# Antibody Fv variants against a Bacillota single-stranded DNA-binding protein

Target, the single-stranded DNA-binding protein of a Bacillota bacterium: MNINNITIAGRLTNDPELTFIGDKGTPKATFKLAVNRIGTDKTDFVPVEVFGNQAENCEKYLVKGQVAGVTGSLRIDSWQKDGNWNSRTYVVASSVQFGNKPNGKQEETRDEEPETVPF

Starting Fv, numbered sequentially along the heavy (H:) and light (L:) chains: VH: QVQLVQSGAEVKKPGASVKVSCKASGYTDKWDLIHWVRQAPGQRPEWMGWIYLNYDKDKYSQKFQDRVNLTRDTSASTVFMELINLRFEDTAIYYCIRLDGHEPWGQGTLVTVSS VL: EIVLTQSPLSLPVTLGQPASISCRSSQDIEYSLDNTWLNWFQQRPGQSPRRLIYKVSNRDSGVPDRFSGSGSGTDFTLRISRVEAEDIGVYYCMQSLEGPLTFGQGTRLEIK

Modelled complex:
């Protein structure tokens, strides 16, 4: 049995950063979502990665402070450097829904078939 | 499989400009990124920038951003690198590169700047 | 910017003997366990560079099996098990994780 699904919503802490990775130059958009813990003043800052066409749309339409919903999978990259293990935990988005902008205006919601991770 | 074919060698005077073409033959897709590098005699290749063939995005090296212009003609499957205000130190072989291709490097274009 | 440092910069070798070239990255270039965008190129005198190895250890099409690549994290190695006369040239490591592309200084392989 293989189950790995994350569904979260929150506000972007920064404008998406668009980079182009690997031999094909596949677009990757990165941002963090500020996800509030219900019933508390605490916030989780969740790194999100988006690939391909959705990455392009995220960079083009999403801005800092805007609400977004993300469905995807949890990914943990681990590596060893100088004998020490390092890790990075993030969500690889399968879909991103755009919500209200910081000034109350709303972007058009995007439903796109997610692209697979290029590697 | 994609093969890169560049325009021929050029001889230019200081202060002039040069425009090198790079035609991608074979299959290409939307995420088909072309890098430009140059290699002066006896030196390692030096990155100048990249441009997509089929997408409206590009990026320039900070060193070259004031003198390099990358453009494309999508209908001809061709990208262009223009370098202006040529100096003697711009004498080099200029390459386009598609890393996802079977033969990643173009054949190179020698640009010689002399008075 | 990711800086690649090669050693040695000059490598005289007797025909038929092994050769080994090191490339060290200024920062970890592993994107994930199986995706390290470290490449090796060969440039014979007067020719365009030719890709030998991609993603650390994968030989490109038509590359003899005497060429091999290994390494992880920041330390990478190109190995030639038996040097032949046609192997004379300059060898570069190059990272393609993100643009800008960056190249090592080159290692000049010579027959002594």
């Amino acid at each position: 049995m293989n189950i790995n699904n994350i569904t979260i919503a929150g506000r972007l802490t920064n404008d998406p950063e668009l980079t182009f990775i690997g031999d094909k130059g596949t677009p990757k958009a990165t941002f963090k979502l500020a996800v509030n813990r219900i019933g508390t003043d605490k916030t989780d800052f969740v790194p999100v990665e988006v690939f391909g066409n959705q990455a392009e749309n995220c960079e083009k339409y999403l801005v800092k402070g805007q609400v977004a919903g993300v469905t995807g999978s949890l990914r943990i990259d681990s590596w060893q450097k100088d004998g020490n293990w390092n890790s990075r935990t993030y969500v690889v988005a399968s879909s991103v829904q755009f919500g209200n902008k910081p000034n109350g205006k709303q972007e058009e919601t995007r439903d796109e078939e997610p692209e697979t991770v290029p590697f | 499989q994609v093969q890169l074919v560049q325009s021929g060698a050029e001889v230019k005077k200081p202060g002039a400009s040069v425009k090198v073409s790079c035609k991608a033959s074979g299959y290409t897709d939307k995420w088909d990124l072309i890098h430009w590098v140059r290699q002066a005699p006896g030196q390692r290749p030096e990155w100048m920038g990249w441009i997509y063939l089929n997408y409206d995005k590009d990026k320039y090296s900070q060193k070259f951003q004031d003198r390099v212009n990358l453009t494309r003609d999508t209908s001809a499957s061709t990208v262009f690198m223009e370098l202006i205000n040529l100096r003697f130190e711009d004498t080099a072989i200029y390459y386009c590169i598609r890393l996802d291709g079977h033969e990643p490097w173009g054949q190179g274009t020698l640009v010689t700047v002399s008075s | 910017e990711i800086v690649l440092t090669q050693s040695p910069l000059s490598l005289p070798v007797t025909l038929g003997q092994p050769a080994s070239i090191s490339c060290r990255s200024s920062q970890d270039i592993e994107y994930s366990l199986d995706n390290t965008w470290l490449n090796w190129f060969q440039q014979r005198p007067g020719q365009s560079p030719r890709r030998l190895i991609y993603k650390v250890s994968n030989r490109d099409s038509g590359v003899p099996d005497r060429f091999s690549g290994s390494g992880s994290g920041t330390d990478f190695t190109l190995r030639i098990s038996r040097v032949e006369a046609e192997d004379i040239g300059v060898y570069y490591c190059m990272q393609s994780l993100e643009g800008p592309l960056t190249f090592g200084q080159g290692t000049r392989l010579e027959i002594k």

All structures and binding effects described here were predicted by computation, not measured.

## H:L99R

With H:L99R, the binder was predicted to hold the target more loosely than the starting design, which served as the current lead. H:Leu99, in CDR-H3, had packed against Asp23 in a target loop. Arginine could in principle pair with that aspartate, but the variant yielded no reliable pose, so its contacts could not be read.

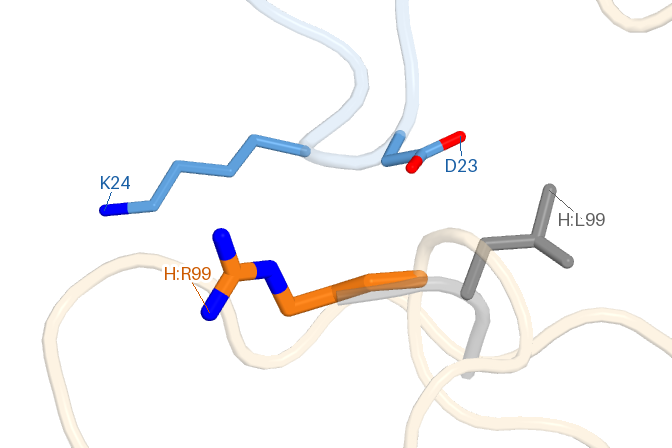
H:L99R overlaid on the earlier pose near target Asp23 and Lys24, with the old side chain gray, the new one orange and target residues blue. The close-ups each come from a single predicted structure, whose polar contacts are dashed; only those that persist from model to model count as bonds in the text.

## H:L99H

When the binder took on H:L99H, its predicted engagement was impaired. A polar ring replaced the leucine against target Asp23, and the complex could not be modelled with confidence. Like arginine, histidine may have been a poor substitute for a compact, nonpolar contact.

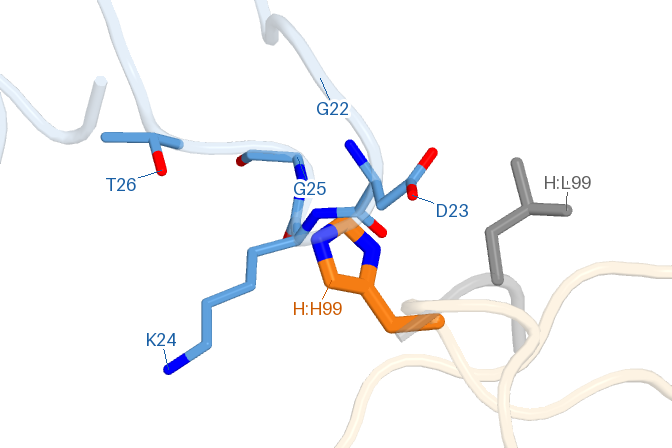
H:L99H overlaid on the earlier pose, with target Gly22 through Thr26.

## L:G99K

L:G99K weakened predicted binding. L:Gly99, in CDR-L3, had only grazed target Phe20, and the lysine variant had no dependable pose. A long, charged side chain may not have fitted there, or the loop may have needed glycine's backbone freedom.

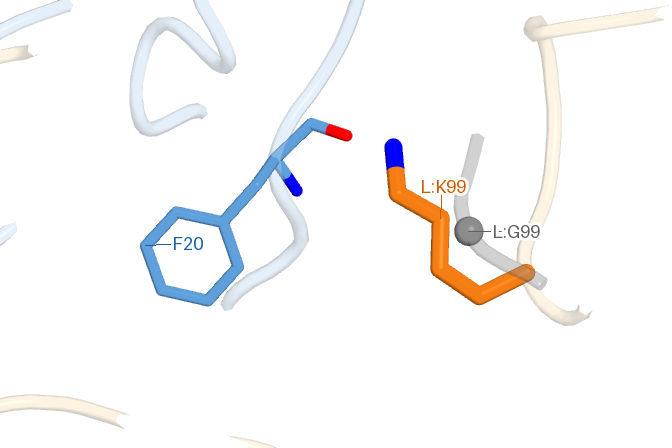
L:G99K overlaid on the earlier pose beside target Phe20.

## H:L99S

The binder carrying H:L99S was predicted to bind more loosely. Serine was small and capable of hydrogen bonding to target Asp23, yet no trustworthy pose emerged. Three polar replacements of different sizes had now fallen behind, suggesting that leucine's shape and hydrophobicity mattered.

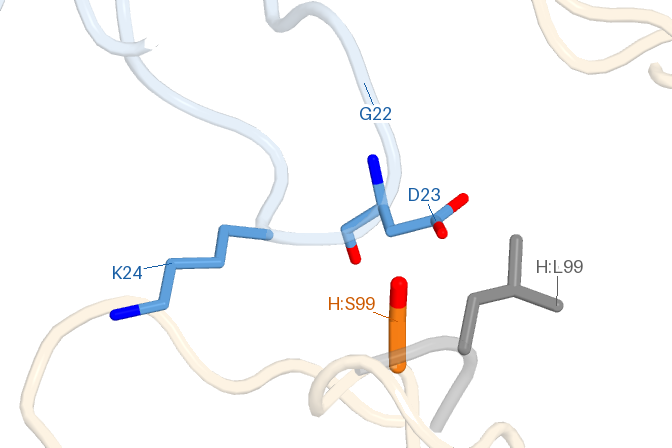
H:L99S overlaid on the earlier pose, with target Gly22, Asp23 and Lys24.

## H:W31D

With H:W31D, modelled engagement was impaired. H:Trp31, in CDR-H1, had lain across target Pro27, Gly52 and Asn53. The variant's pose was uncertain, but aspartate offered little of that packing surface and may have brought negative charge too near target Glu56.

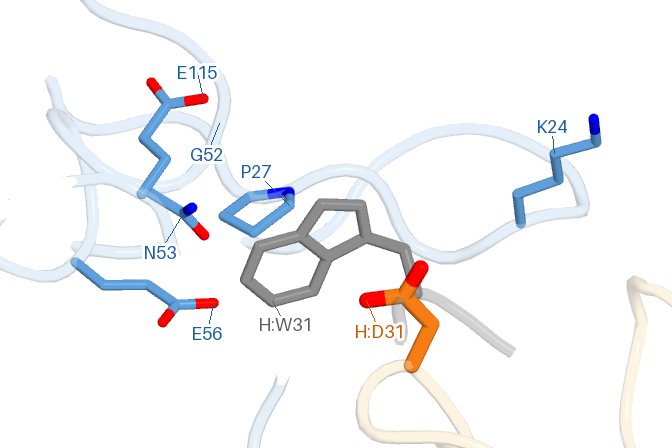
H:W31D with nearby target residues, including Pro27, Gly52, Asn53 and Glu56.

## H:L33Y

H:L33Y reduced predicted binding. H:Leu33, also in CDR-H1, had rested on target Gly25, and the tyrosine variant could not be placed confidently. Packing against a glycine means approaching its backbone closely, which may have left no room for a large ring.

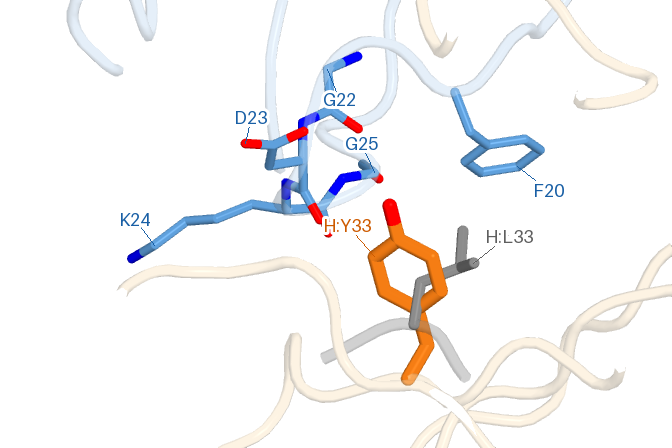
H:L33Y overlaid on the earlier pose, with target Phe20 and Gly22 through Gly25.

## L:G99F

L:G99F was predicted to loosen the binder's hold. Phenylalanine might have turned glycine's marginal contact with target Phe20 into ring stacking, but no convincing pose was found. Since lysine had also lost ground, limited space or backbone geometry seemed a likelier cause than charge.

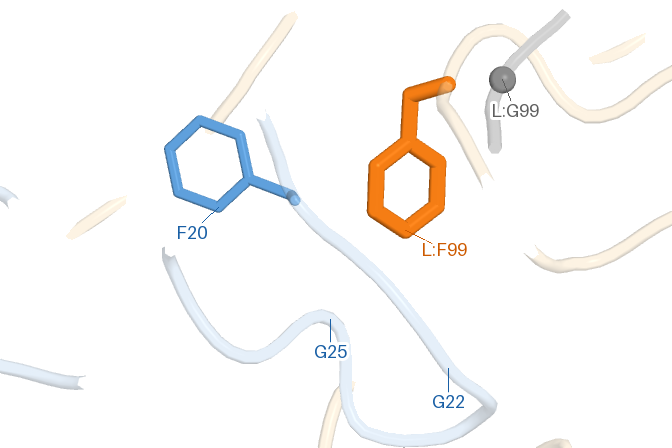
L:G99F with target Phe20, Gly22 and Gly25.

## H:W31Y

When the binder took on H:W31Y, predicted engagement was roughly preserved. Tyrosine kept tryptophan's packing on target Pro27 and Gly52, and exchanged packing on Asn53 for a hydrogen bond to its backbone. Either aromatic ring apparently covered this patch adequately. The starting design remained the current lead.

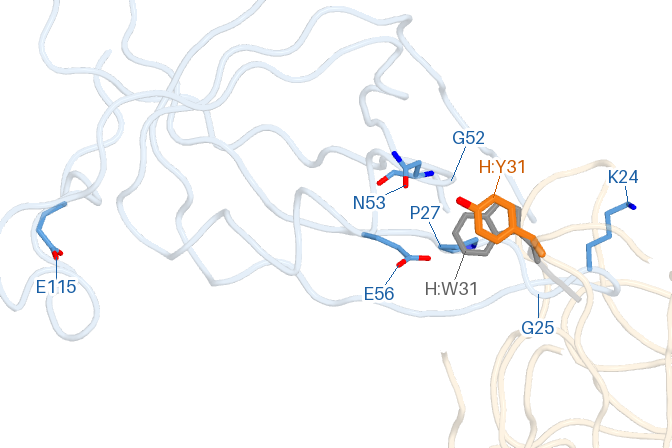
H:W31Y with nearby target residues, including Pro27, Gly52 and Asn53.

## H:L33I

H:L33I strengthened predicted binding, and the variant became the current lead. Isoleucine packed on target Gly25 just as leucine had. Elsewhere, H:Trp31 lost target Gly52, while L:Tyr31 and L:Asn35 lost the target's C-terminal Phe119. These contacts did not explain the gain. Branching closer to the backbone may have suited a site too tight for tyrosine.

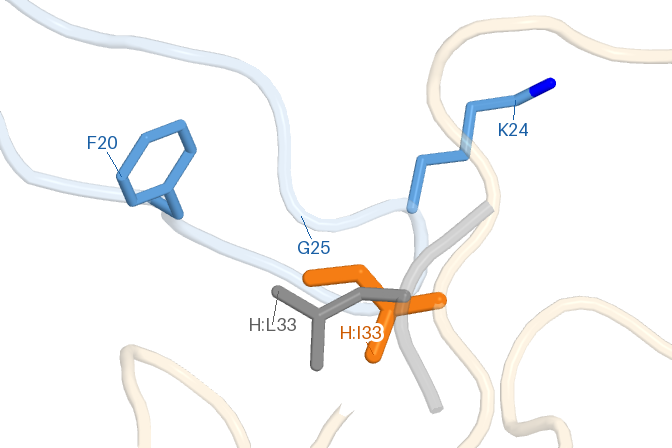
H:L33I with target Phe20, Lys24 and Gly25.

## H:Y52F

Adding H:Y52F gave tighter predicted binding, and this variant took over as the current lead. H:Tyr52, in CDR-H2, had packed on target Phe20 and hydrogen bonded to the backbone of Gly25. Phenylalanine lacked the hydroxyl and packed on both, suggesting that nonpolar contact served this strand surface better.

H:Trp31 also regained target Gly52, and L:Trp37 picked up Phe119. Two backbone hydrogen bonds disappeared, from H:Asp32 to target Lys24 and from L:Ser96 to target Gly22.

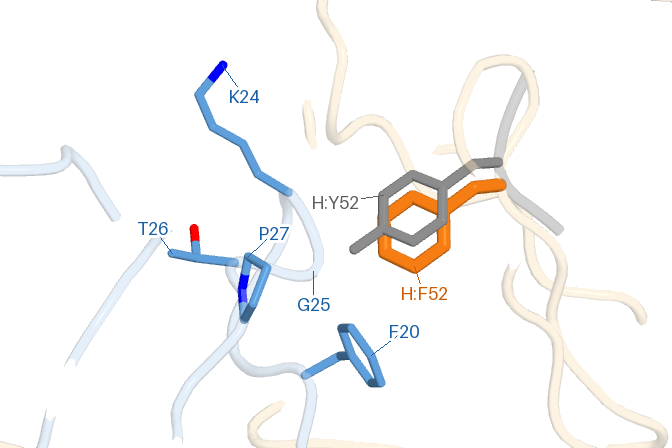
H:Y52F with target Phe20 and Lys24 through Pro27.

## L:S96D

With L:S96D, predicted engagement was severely impaired. L:Ser96, in CDR-L3, had hydrogen bonded to target Asp23. The variant produced no reliable pose, but the swap probably removed a hydrogen-bond donor and set two negative charges against each other.

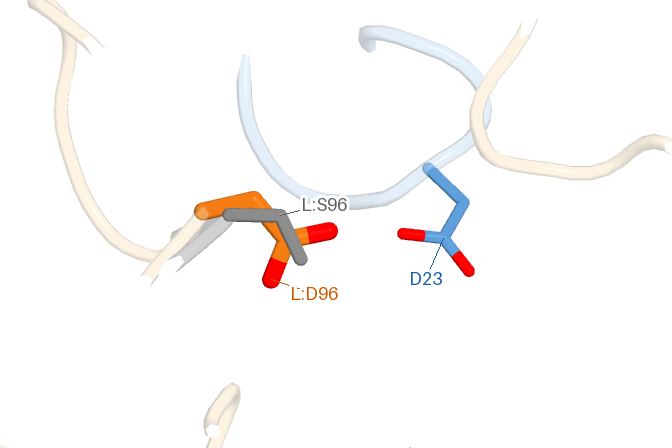
L:S96D overlaid on the earlier pose beside target Asp23.

## H:W31Q

H:W31Q weakened modelled binding. Where tryptophan had packed on target Pro27, Gly52 and Asn53, glutamine only brushed Lys24 and Pro27. A new salt bridge joined L:Asp34 to target Arg75, but the one between H:Lys30 and target Glu56 was lost, as was packing of H:Tyr55 on Phe20 and L:Trp37 on Phe119. Together with the aspartate and tyrosine variants, this pointed to a need for a broad aromatic face.

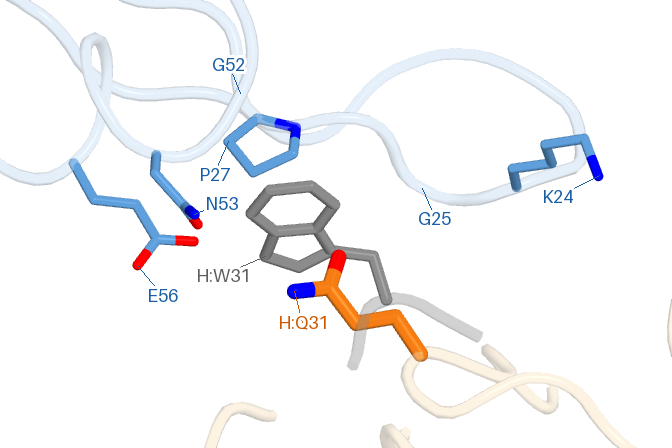
H:W31Q with nearby target residues, including Lys24, Pro27, Gly52 and Asn53.

## L:Y31D

The binder carrying L:Y31D was predicted to bind more tightly and became the current lead, retaining H:L33I and H:Y52F. In the preceding lead's model, this CDR-L1 tyrosine had packed on target Ile21, Lys28, Glu49, Phe51 and Phe119 and hydrogen bonded to Glu49. Aspartate touched only Ile21.

Neighboring L:Ser32, however, now hydrogen bonded to target Glu49 and made a backbone hydrogen bond to Arg75. Removing the bulky ring may have let the loop settle against the target's strands. H:Trp31 also shifted from target Gly52 and Asn53 to Glu56, and L:Trp37 lost Phe119.

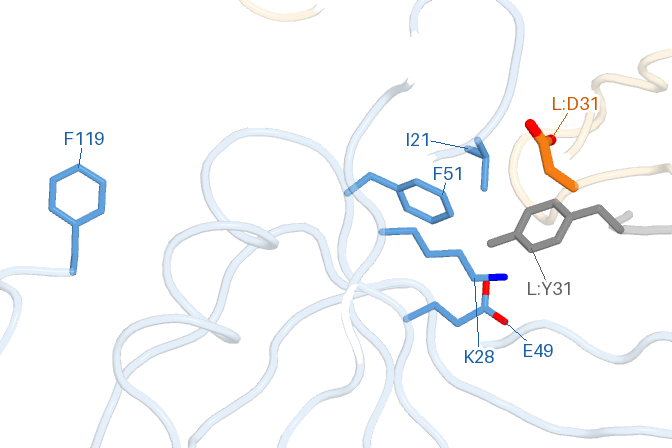
L:Y31D with target Ile21, Lys28, Glu49, Phe51 and Phe119.

## L:S96L

When the binder took on L:S96L, predicted engagement fell sharply. Leucine kept the backbone hydrogen bond to target Gly22 seen in the current lead and packed on Gly22 and Asp23, but lost serine's hydrogen bond to Asp23.

The heavy chain's contacts changed too. H:Trp31 regained target Gly52 and Asn53, and H:Ile33 reached Phe20, whereas H:Phe52 lost Gly25 and both H:Tyr55 and H:Lys57 lost Phe20. As with aspartate, the likely problem was the absence of a small donor beside target Asp23.

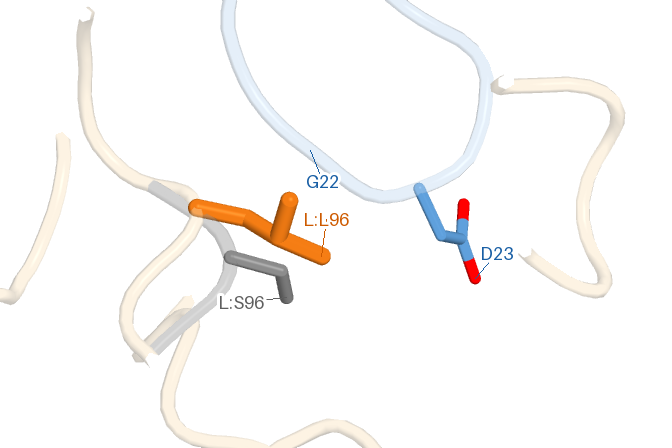
L:S96L with target Gly22 and Asp23.

## H:L99H on the updated lead

H:L99H greatly weakened predicted binding relative to the current lead. Leucine had still packed on target Asp23, and histidine again gave no dependable pose. The three accepted swaps had evidently not made this position tolerant of a polar ring.

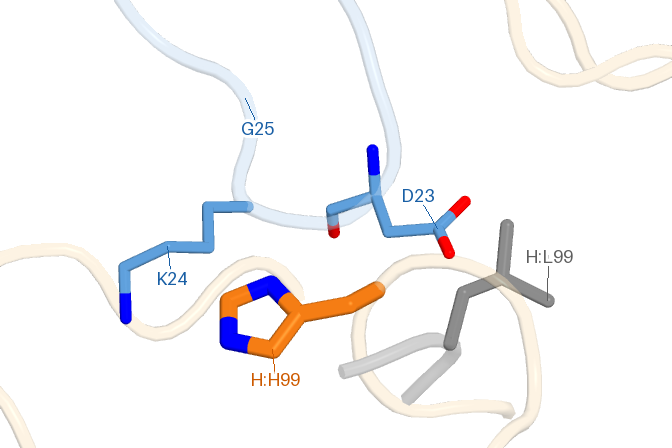
H:L99H overlaid on the earlier pose, with target Asp23, Lys24 and Gly25.

## Final design

The best design combined H:L33I, H:Y52F and L:Y31D. It was predicted to bind far better than the starting Fv, with moderate confidence in the modelled interface.

Final sequence: VH: QVQLVQSGAEVKKPGASVKVSCKASGYTDKWDIIHWVRQAPGQRPEWMGWIFLNYDKDKYSQKFQDRVNLTRDTSASTVFMELINLRFEDTAIYYCIRLDGHEPWGQGTLVTVSS VL: EIVLTQSPLSLPVTLGQPASISCRSSQDIEDSLDNTWLNWFQQRPGQSPRRLIYKVSNRDSGVPDRFSGSGSGTDFTLRISRVEAEDIGVYYCMQSLEGPLTFGQGTRLEIK

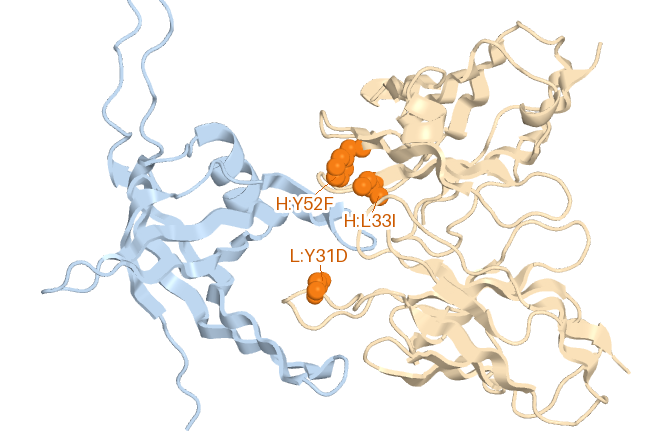
The final complex, with the target pale blue, the binder pale orange and side chains differing from the start as orange spheres.

## What the predictions favored

The modelled interface centered on target Phe20 through Pro27. At the loop within that stretch, the predictions favored a small hydrogen-bond donor, L:Ser96, and a nonpolar side chain, H:Leu99, against Asp23. L:Trp37 packed on target Gly22 and Asp23, the backbones of L:Ser96 and L:Leu97 bonded to Gly22, and H:Asp29 formed a salt bridge with Lys24.

On the flanking strands, the predictions favored nonpolar packing: compact H:Ile33 on target Lys24 and Gly25, H:Phe52 on Phe20 and Gly25, and tryptophan or tyrosine at H:31 over Pro27. H:Trp50, H:Tyr55 and H:Lys57 also covered target Phe20, though they were never varied.

The edges were more polar. H:Lys30 and H:Tyr55 bonded to target Glu56 on the helix. Aspartate was preferred to tyrosine at L:31, in a loop where L:Ser32 bonded to target Glu49 and Arg75, L:Asp34 paired with Arg75, and L:Leu33 packed on Phe51.

The predictions most strongly disfavored an acidic or bulky residue at L:96 and histidine at H:99. They also argued against other polar residues at H:99, large side chains in place of L:Gly99, tyrosine at H:33 and nonaromatic polar residues at H:31.